# Antibody Fv edits against a HicA family toxin

The target is a type II toxin-antitoxin system HicA family toxin from a Candidatus Woesearchaeota archaeon.

Target (residues unprefixed): MKIPRNISGIEVIKVLVKYYGWEVYRRQGSHVTLKKRSEVEILTVPLHFQLDIGTFLAILRKANIEKEDFLKKL

Starting Fv (heavy chain H:, light chain L:, each numbered sequentially): VH: EVQLQQSGAELVRPGASVKLSCTASGFTITNGYVHWVKQRPEQGLEWIGRIYPSDGDTRYAPKFQDKATITADTSSNTAYLQLSSLTSEDTAVYYCTRHYYKANDFEDYWGQGTTLTVSS VL: DIQMTQTTSSLSASLGDRVTISCRASQDIDEVVNWYQQKPDGTVKLLIYYADDLASGVPSRFSGSGSGTDYSLTISNLEQEDIATYFCQQYYDKPWTFGGGTKLEIK

Structure prediction before any mutation:
């Protein structure tokens, strides 16, 4: 399943919050920090209109989420 | 016409700094990534880093972290690459590039390249 | 860093031939790979993105394939204008890395 061309940071945040148990911790300009259950799990998502594929994949790797599972939730 | 226009060739001495420019026409750089790439014959193509011009967010390859500074000026539609403490290893052609998704199509744009020569 | 390897540094072929240029990644890059053409004058152009998608304005005689760690660019019906160096490039993870290039010559 190929990654859609126009995934935004906001869309990524919505899926992480809705389906994977992440919570918005703080917003700093154009970046949103998320945390999950413990303070050692921190994730930062840029609010970019089109996330580059490498940034998107790095977010999923840090969140320990399979690409295919995430894409089904969009 | 859509293009990335880069500044002209530079001949500079070791130890100096240089600032290369990349100006877009036919589109705005504001909501997309501008990347910089170094090319040397024996080392090939190396990614230096990129900027998201609307918020100034940058990322660098580790080997360029202390060499390069990428900036952008959205009012002039221009991205910049500054290289400091120049050595002969910095002699190369430098390209700017932007990937662009438009509707159901993918295009990328590469500048024509800027030749930098670092010589005593 | 993800290393991209093009073991063939130069290739000589005839007009009308079909050639295949190979590229191997040091890890699975999930098809997140581009192919670029650099003409002798230095002009760089994207040919293929996401392993097998043809970029806008690129002739259909160019095609890409592969998965996992192994990728290839195929040029069918070689033309004089195809004299260039061809690079693969991964954008799966930062830093972006490029293959060493394959120089194509027409004999």

All structures and effects on binding are computed predictions, not experimental measurements.

## Trial 1

Relative to the starting parent, H:Tyr101→Thr + L:Asp52→Glu + L:Tyr92→Val weakens the predicted association. In the parent, the tyrosines rest against target Arg5 and Leu57, and L:Asp52 pairs with Lys2. Smaller side chains may sacrifice that packing, but the variant cannot be placed reliably, so its contacts are unknown.

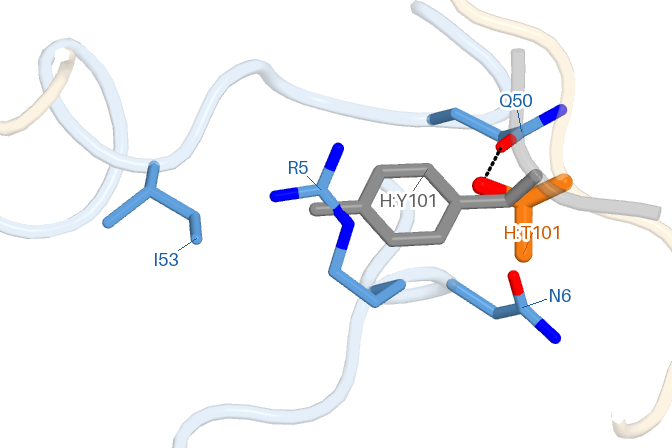
H:Tyr101→Thr (old side chain gray, new orange) with target Arg5, Asn6, Gln50 and Ile53 (blue). The close-ups each come from a single predicted structure, whose polar contacts are dashed; a bond that most other predictions lack is treated as absent in the text.

## Trial 2

For H:Phe106→Gly + L:Ala55→Glu, the predicted consequence is a large gain in complex formation. Neither original residue holds a steady contact. L:Glu55 in CDR-L2 now forms a salt bridge with target Arg5, which H:Tyr101, H:Asn104 and L:Tyr49 also engage through new contacts. Removing the CDR-H3 phenyl ring may make room for the arginine. Both edits carry forward.

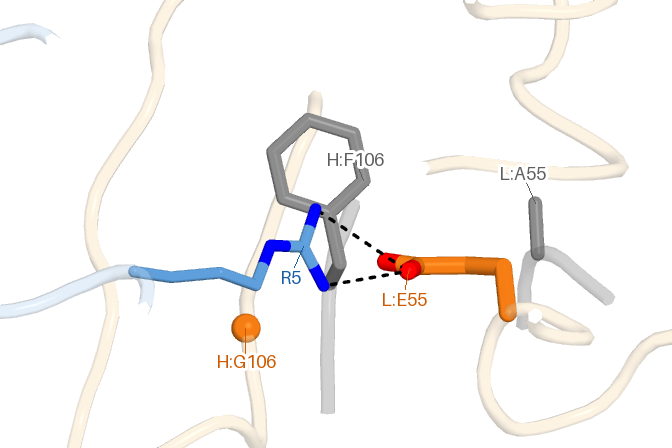
L:Ala55→Glu + H:Phe106→Gly with target Arg5.

## Trial 3

H:Gly106→Asp + L:Trp96→Tyr appears to boost predicted binding greatly. H:Asp106 offers a second carboxylate to target Arg5, which glycine only grazed, although two hydrogen bonds to Arg5 disappear. In CDR-L3, where tryptophan had no stable contact, L:Tyr96 hydrogen-bonds to target Asp52 and lies against Gly54. This variant becomes the parent.

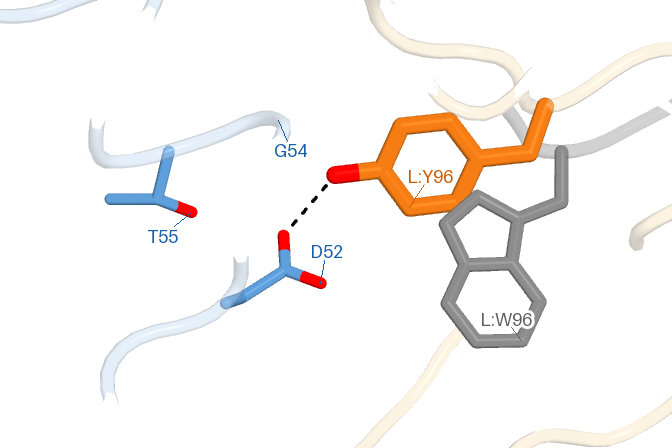
L:Trp96→Tyr with target Asp52, Gly54 and Thr55.

## Trial 4

Bearing H:Tyr52→Met + H:Tyr101→Leu + L:Asp93→Tyr, the Fv is predicted to bind much less strongly than the parent. Methionine in CDR-H2 loses the packing against target His48 and the hydrogen bond to the Phe49 backbone. Leucine keeps Asn6 but loses a backbone bond to Gln50. L:Tyr93 trades the Arg61 salt bridge for packing around Gly54, and the binding pose changes.

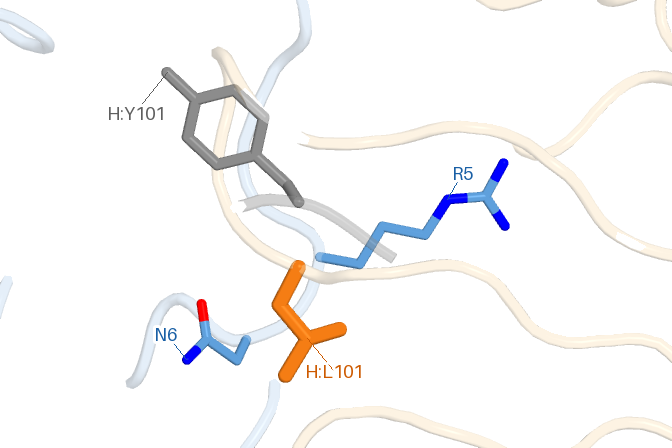
H:Tyr101→Leu with target Arg5 and Asn6, the parent superposed on the new pose.

## Trial 5

L:Val32→Ile + L:Asp93→Phe sharply weakens predicted affinity. Isoleucine in CDR-L1 meets target Ile53 more fully than valine does. Phenylalanine still touches Arg61 but cannot balance its charge, and the missing salt bridge plausibly outweighs the added packing. The parent stays.

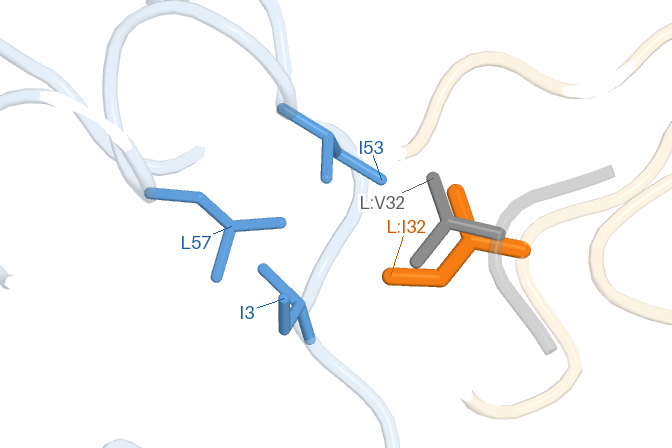
L:Val32→Ile with target Ile3, Ile53 and Leu57.

## Trial 6

Relative to the parent, L:Tyr49→Glu + L:Tyr50→Ile + L:Asp52→Tyr weakens the modelled association. The framework glutamate adds a salt bridge to target Arg5, and L:Ile50 contacts Arg5 and Ile53. However, the two edited CDR-L2 positions release Lys2 and Ile3, a loss that another acid near Arg5 apparently cannot offset.

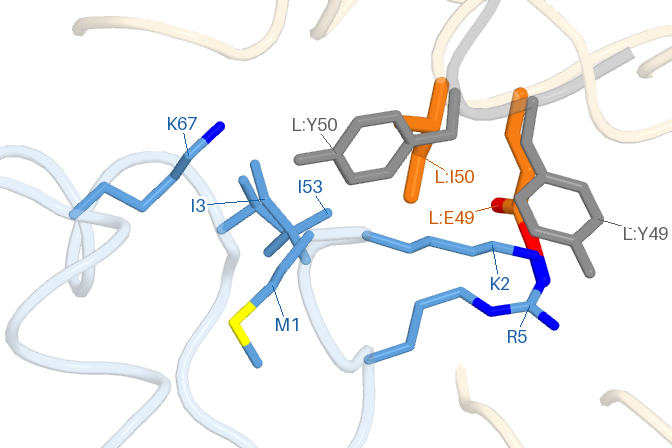
L:Tyr50→Ile + L:Tyr49→Glu with target residues including Lys2, Ile3, Arg5 and Ile53.

## Trial 7

For L:Tyr91→Leu + L:Asp93→Asn, the computed result is a loss in complex formation against the parent. Leucine exchanges packing against target Ile53 for a backbone hydrogen bond with Gly54. Asparagine, similar in size to aspartate but neutral, reduces the Arg61 salt bridge to a hydrogen bond. Either CDR-L3 edit could be responsible.

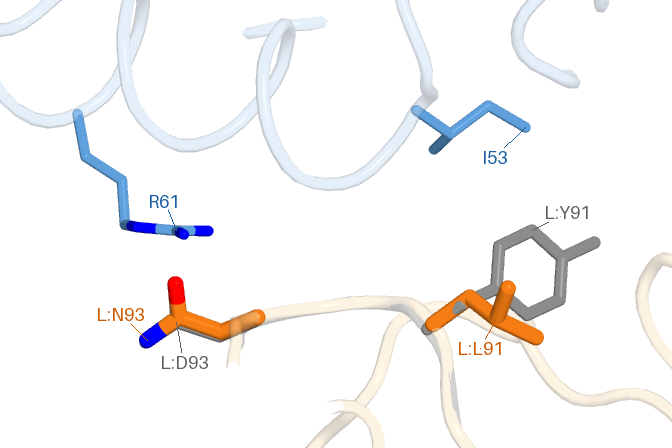
L:Tyr91→Leu + L:Asp93→Asn with target Ile53 and Arg61.

## Trial 8

H:His99→Arg + L:Tyr92→Phe + L:Tyr96→Trp appears to compromise predicted binding severely. Arginine, replacing a CDR-H3 histidine without steady contacts, brings a probably repulsive charge near target Arg5. Tryptophan forfeits the contacts with target Asp52 and Gly54, whereas phenylalanine preserves the packing against Leu57. The parent is retained.

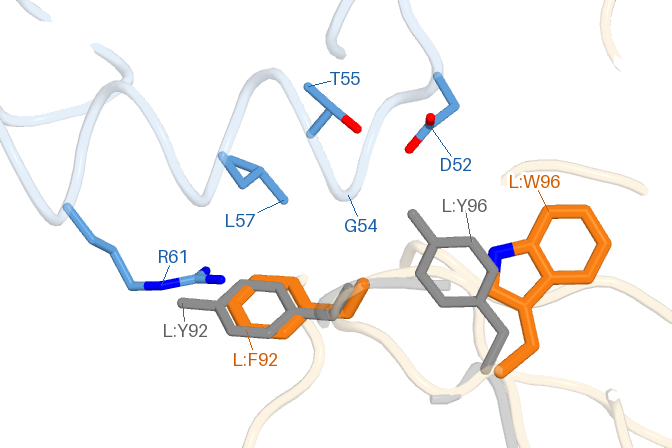
L:Tyr92→Phe + L:Tyr96→Trp with target Asp52, Gly54, Thr55, Leu57 and Arg61.

## Trial 9

Bearing H:Tyr101→Leu + L:Asp30→Leu, the Fv is expected to bind far less strongly than the parent. H:Leu101 touches target Asn6 and Gln50 but lacks the backbone hydrogen bond to Gln50. In CDR-L1, leucine removes the salt bridge to Lys67 and finds no replacement partner. Both polar losses may contribute.

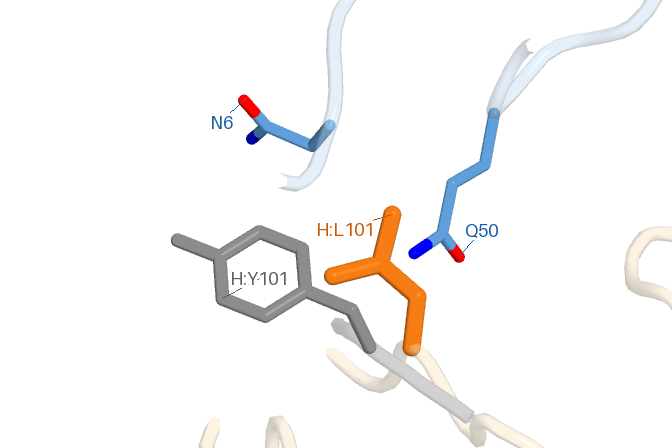
H:Tyr101→Leu with target Asn6 and Gln50.

## Trial 10

H:Asp106→Phe + L:Val32→Ala lowers predicted affinity far below the parent's. Phenylalanine lies against target Arg5 but gives up the salt bridge. Alanine, like the valine it replaces, only brushes Leu57, so the lost charge pair is the likelier cause.

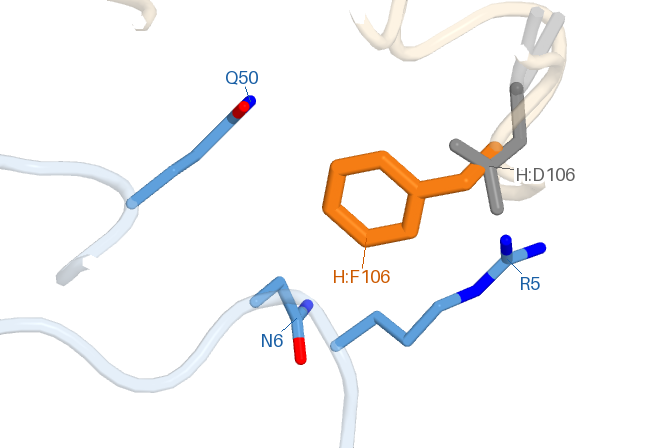
H:Asp106→Phe with target Arg5, Asn6 and Gln50.

## Trial 11

Relative to the parent, H:Tyr100→Ile + L:Tyr49→Asp weakens the predicted association. The CDR-H3 position only skims target Gln50 with either residue. L:Asp49 replaces ring packing with a salt bridge to Arg5, but H:Asp106 and L:Glu55 both lose theirs, suggesting that this acid competes with the existing partners.

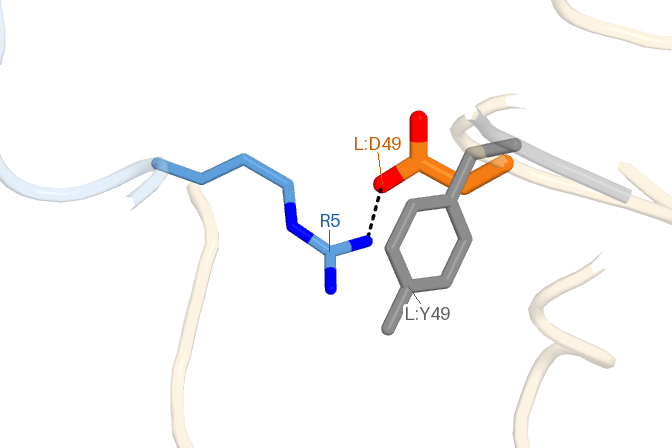
L:Tyr49→Asp with target Arg5.

## Trial 12

For L:Tyr50→Asp + L:Tyr96→His, the modelled consequence is a large loss in complex formation. Aspartate keeps the backbone hydrogen bond to target Lys2 but loses the ring's contacts with Lys2 and Ile3. The shorter histidine scarcely reaches target Asp52 and leaves Gly54. The parent stands.

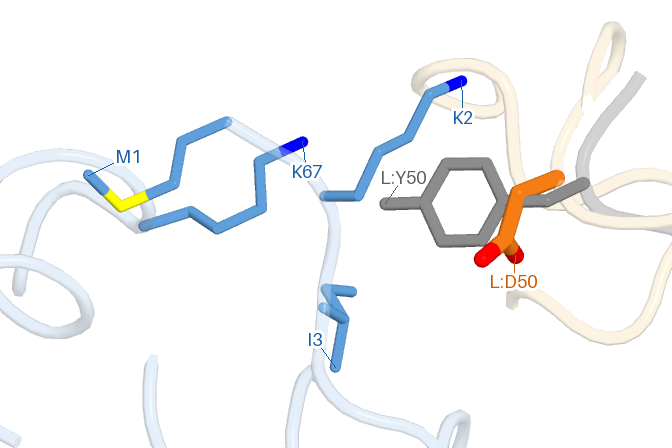
L:Tyr50→Asp with target Met1, Lys2, Ile3 and Lys67.

## Trial 13

H:Tyr52→Glu + H:Asp106→Gly appears to reduce predicted binding greatly from the parent's level. Glutamate bonds to target His31 instead of engaging His48 and Phe49, and H:Tyr33 loses its hydrogen bonds to target His48 and Asp52. Glycine removes a salt bridge to Arg5, so two separate patches are disturbed.

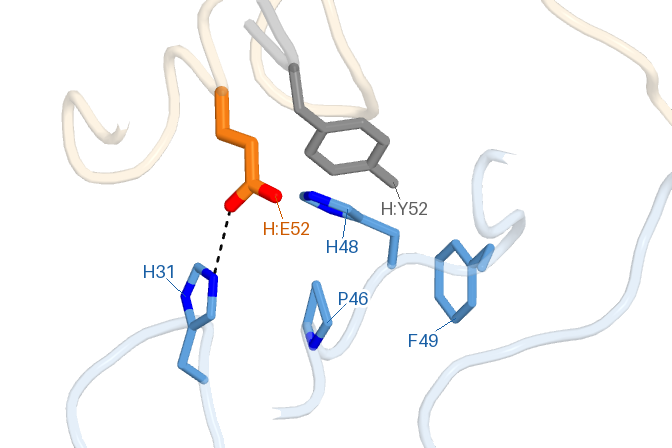
H:Tyr52→Glu with target His31, Pro46, His48 and Phe49.

## Trial 14

Bearing H:Tyr52→Phe + L:Tyr49→Asn + L:Tyr96→Arg, the Fv is predicted to bind less strongly than the parent. Phenylalanine stays against target His48 but has no hydroxyl for the Phe49 backbone. Asparagine swaps packing for a hydrogen bond to Arg5, while the L:Glu55 salt bridge disappears. Arginine pairs with target Asp52 but no longer covers Gly54. The new polar contacts apparently fail to compensate.

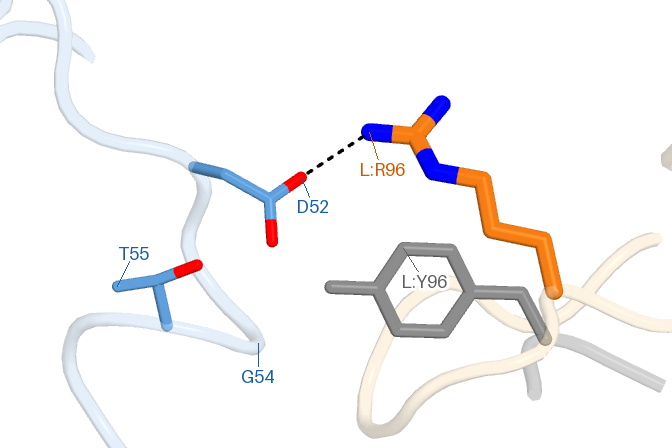
L:Tyr96→Arg with target Asp52, Gly54 and Thr55.

## Trial 15

H:His99→Asn + L:Tyr50→Ala + L:Lys94→Tyr improves predicted affinity over the parent. In CDR-L3, tyrosine gives up lysine's salt bridge to target Asp52, but hydrogen-bonds to that residue and Thr55 while covering Gly54 and Thr55. H:Arg50 takes over the salt bridge. L:Ala50 retains only the backbone bond to Lys2, and H:Asn99, like histidine, makes no steady contact. The tyrosine is the likeliest contributor, though it is not tested alone. All three edits carry forward.

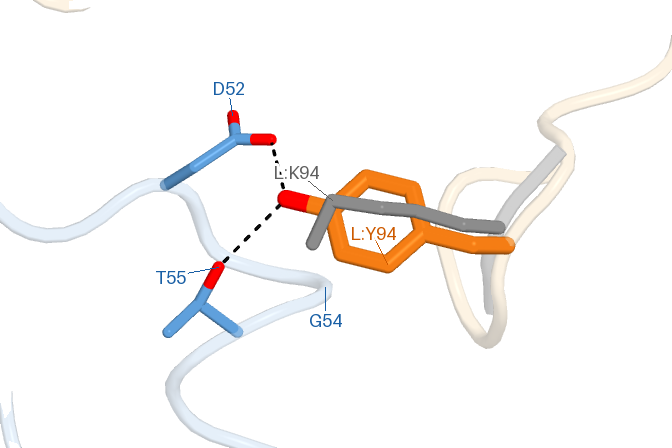
L:Lys94→Tyr with target Asp52, Gly54 and Thr55.

## Final design and target preferences

The best design combines the edits of trials 2, 3 and 15 and is predicted to bind far more strongly than the starting Fv.

Final Fv: VH: EVQLQQSGAELVRPGASVKLSCTASGFTITNGYVHWVKQRPEQGLEWIGRIYPSDGDTRYAPKFQDKATITADTSSNTAYLQLSSLTSEDTAVYYCTRNYYKANDDEDYWGQGTTLTVSS VL: DIQMTQTTSSLSASLGDRVTISCRASQDIDEVVNWYQQKPDGTVKLLIYAADDLESGVPSRFSGSGSGTDYSLTISNLEQEDIATYFCQQYYDYPYTFGGGTKLEIK

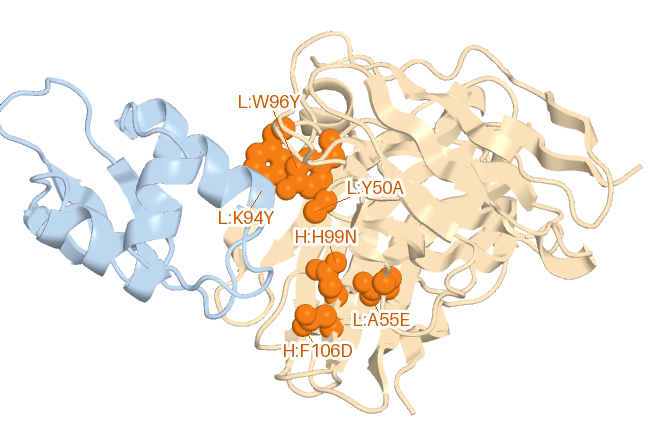
The final complex, with the target pale blue, the binder pale orange and side chains differing from the start as orange spheres.

Because every trial combines edits, preferences at single positions are inferences. The predictions favor acids facing the target's basic residues: L:Glu55 at Arg5, L:Asp93 at Arg61, L:Asp30 at Lys67 and L:Asp52 at Lys2. H:Asp106 is also favored, although its Arg5 salt bridge is not seen in the final model.

They also favor tyrosines where a ring can pack and a hydroxyl can bond: H:Tyr33 and H:Tyr52 around target His48, H:Tyr101 at Arg5 and Gln50, and L:Tyr94 and L:Tyr96 over target Asp52, Gly54 and Thr55. L:Tyr49, L:Tyr91 and L:Tyr92 add aromatic packing against Arg5, Ile53 and Leu57, while the unedited H:Asp55 and H:Asp57 bond to Ser30 and His31. The ring of L:Tyr50 appears dispensable, at least alongside the other edits of trial 15.

The predictions disfavor neutralizing the paired acids, placing positive charge near target Arg5, and trading a well-packed tyrosine for a lone salt bridge or hydrogen bond.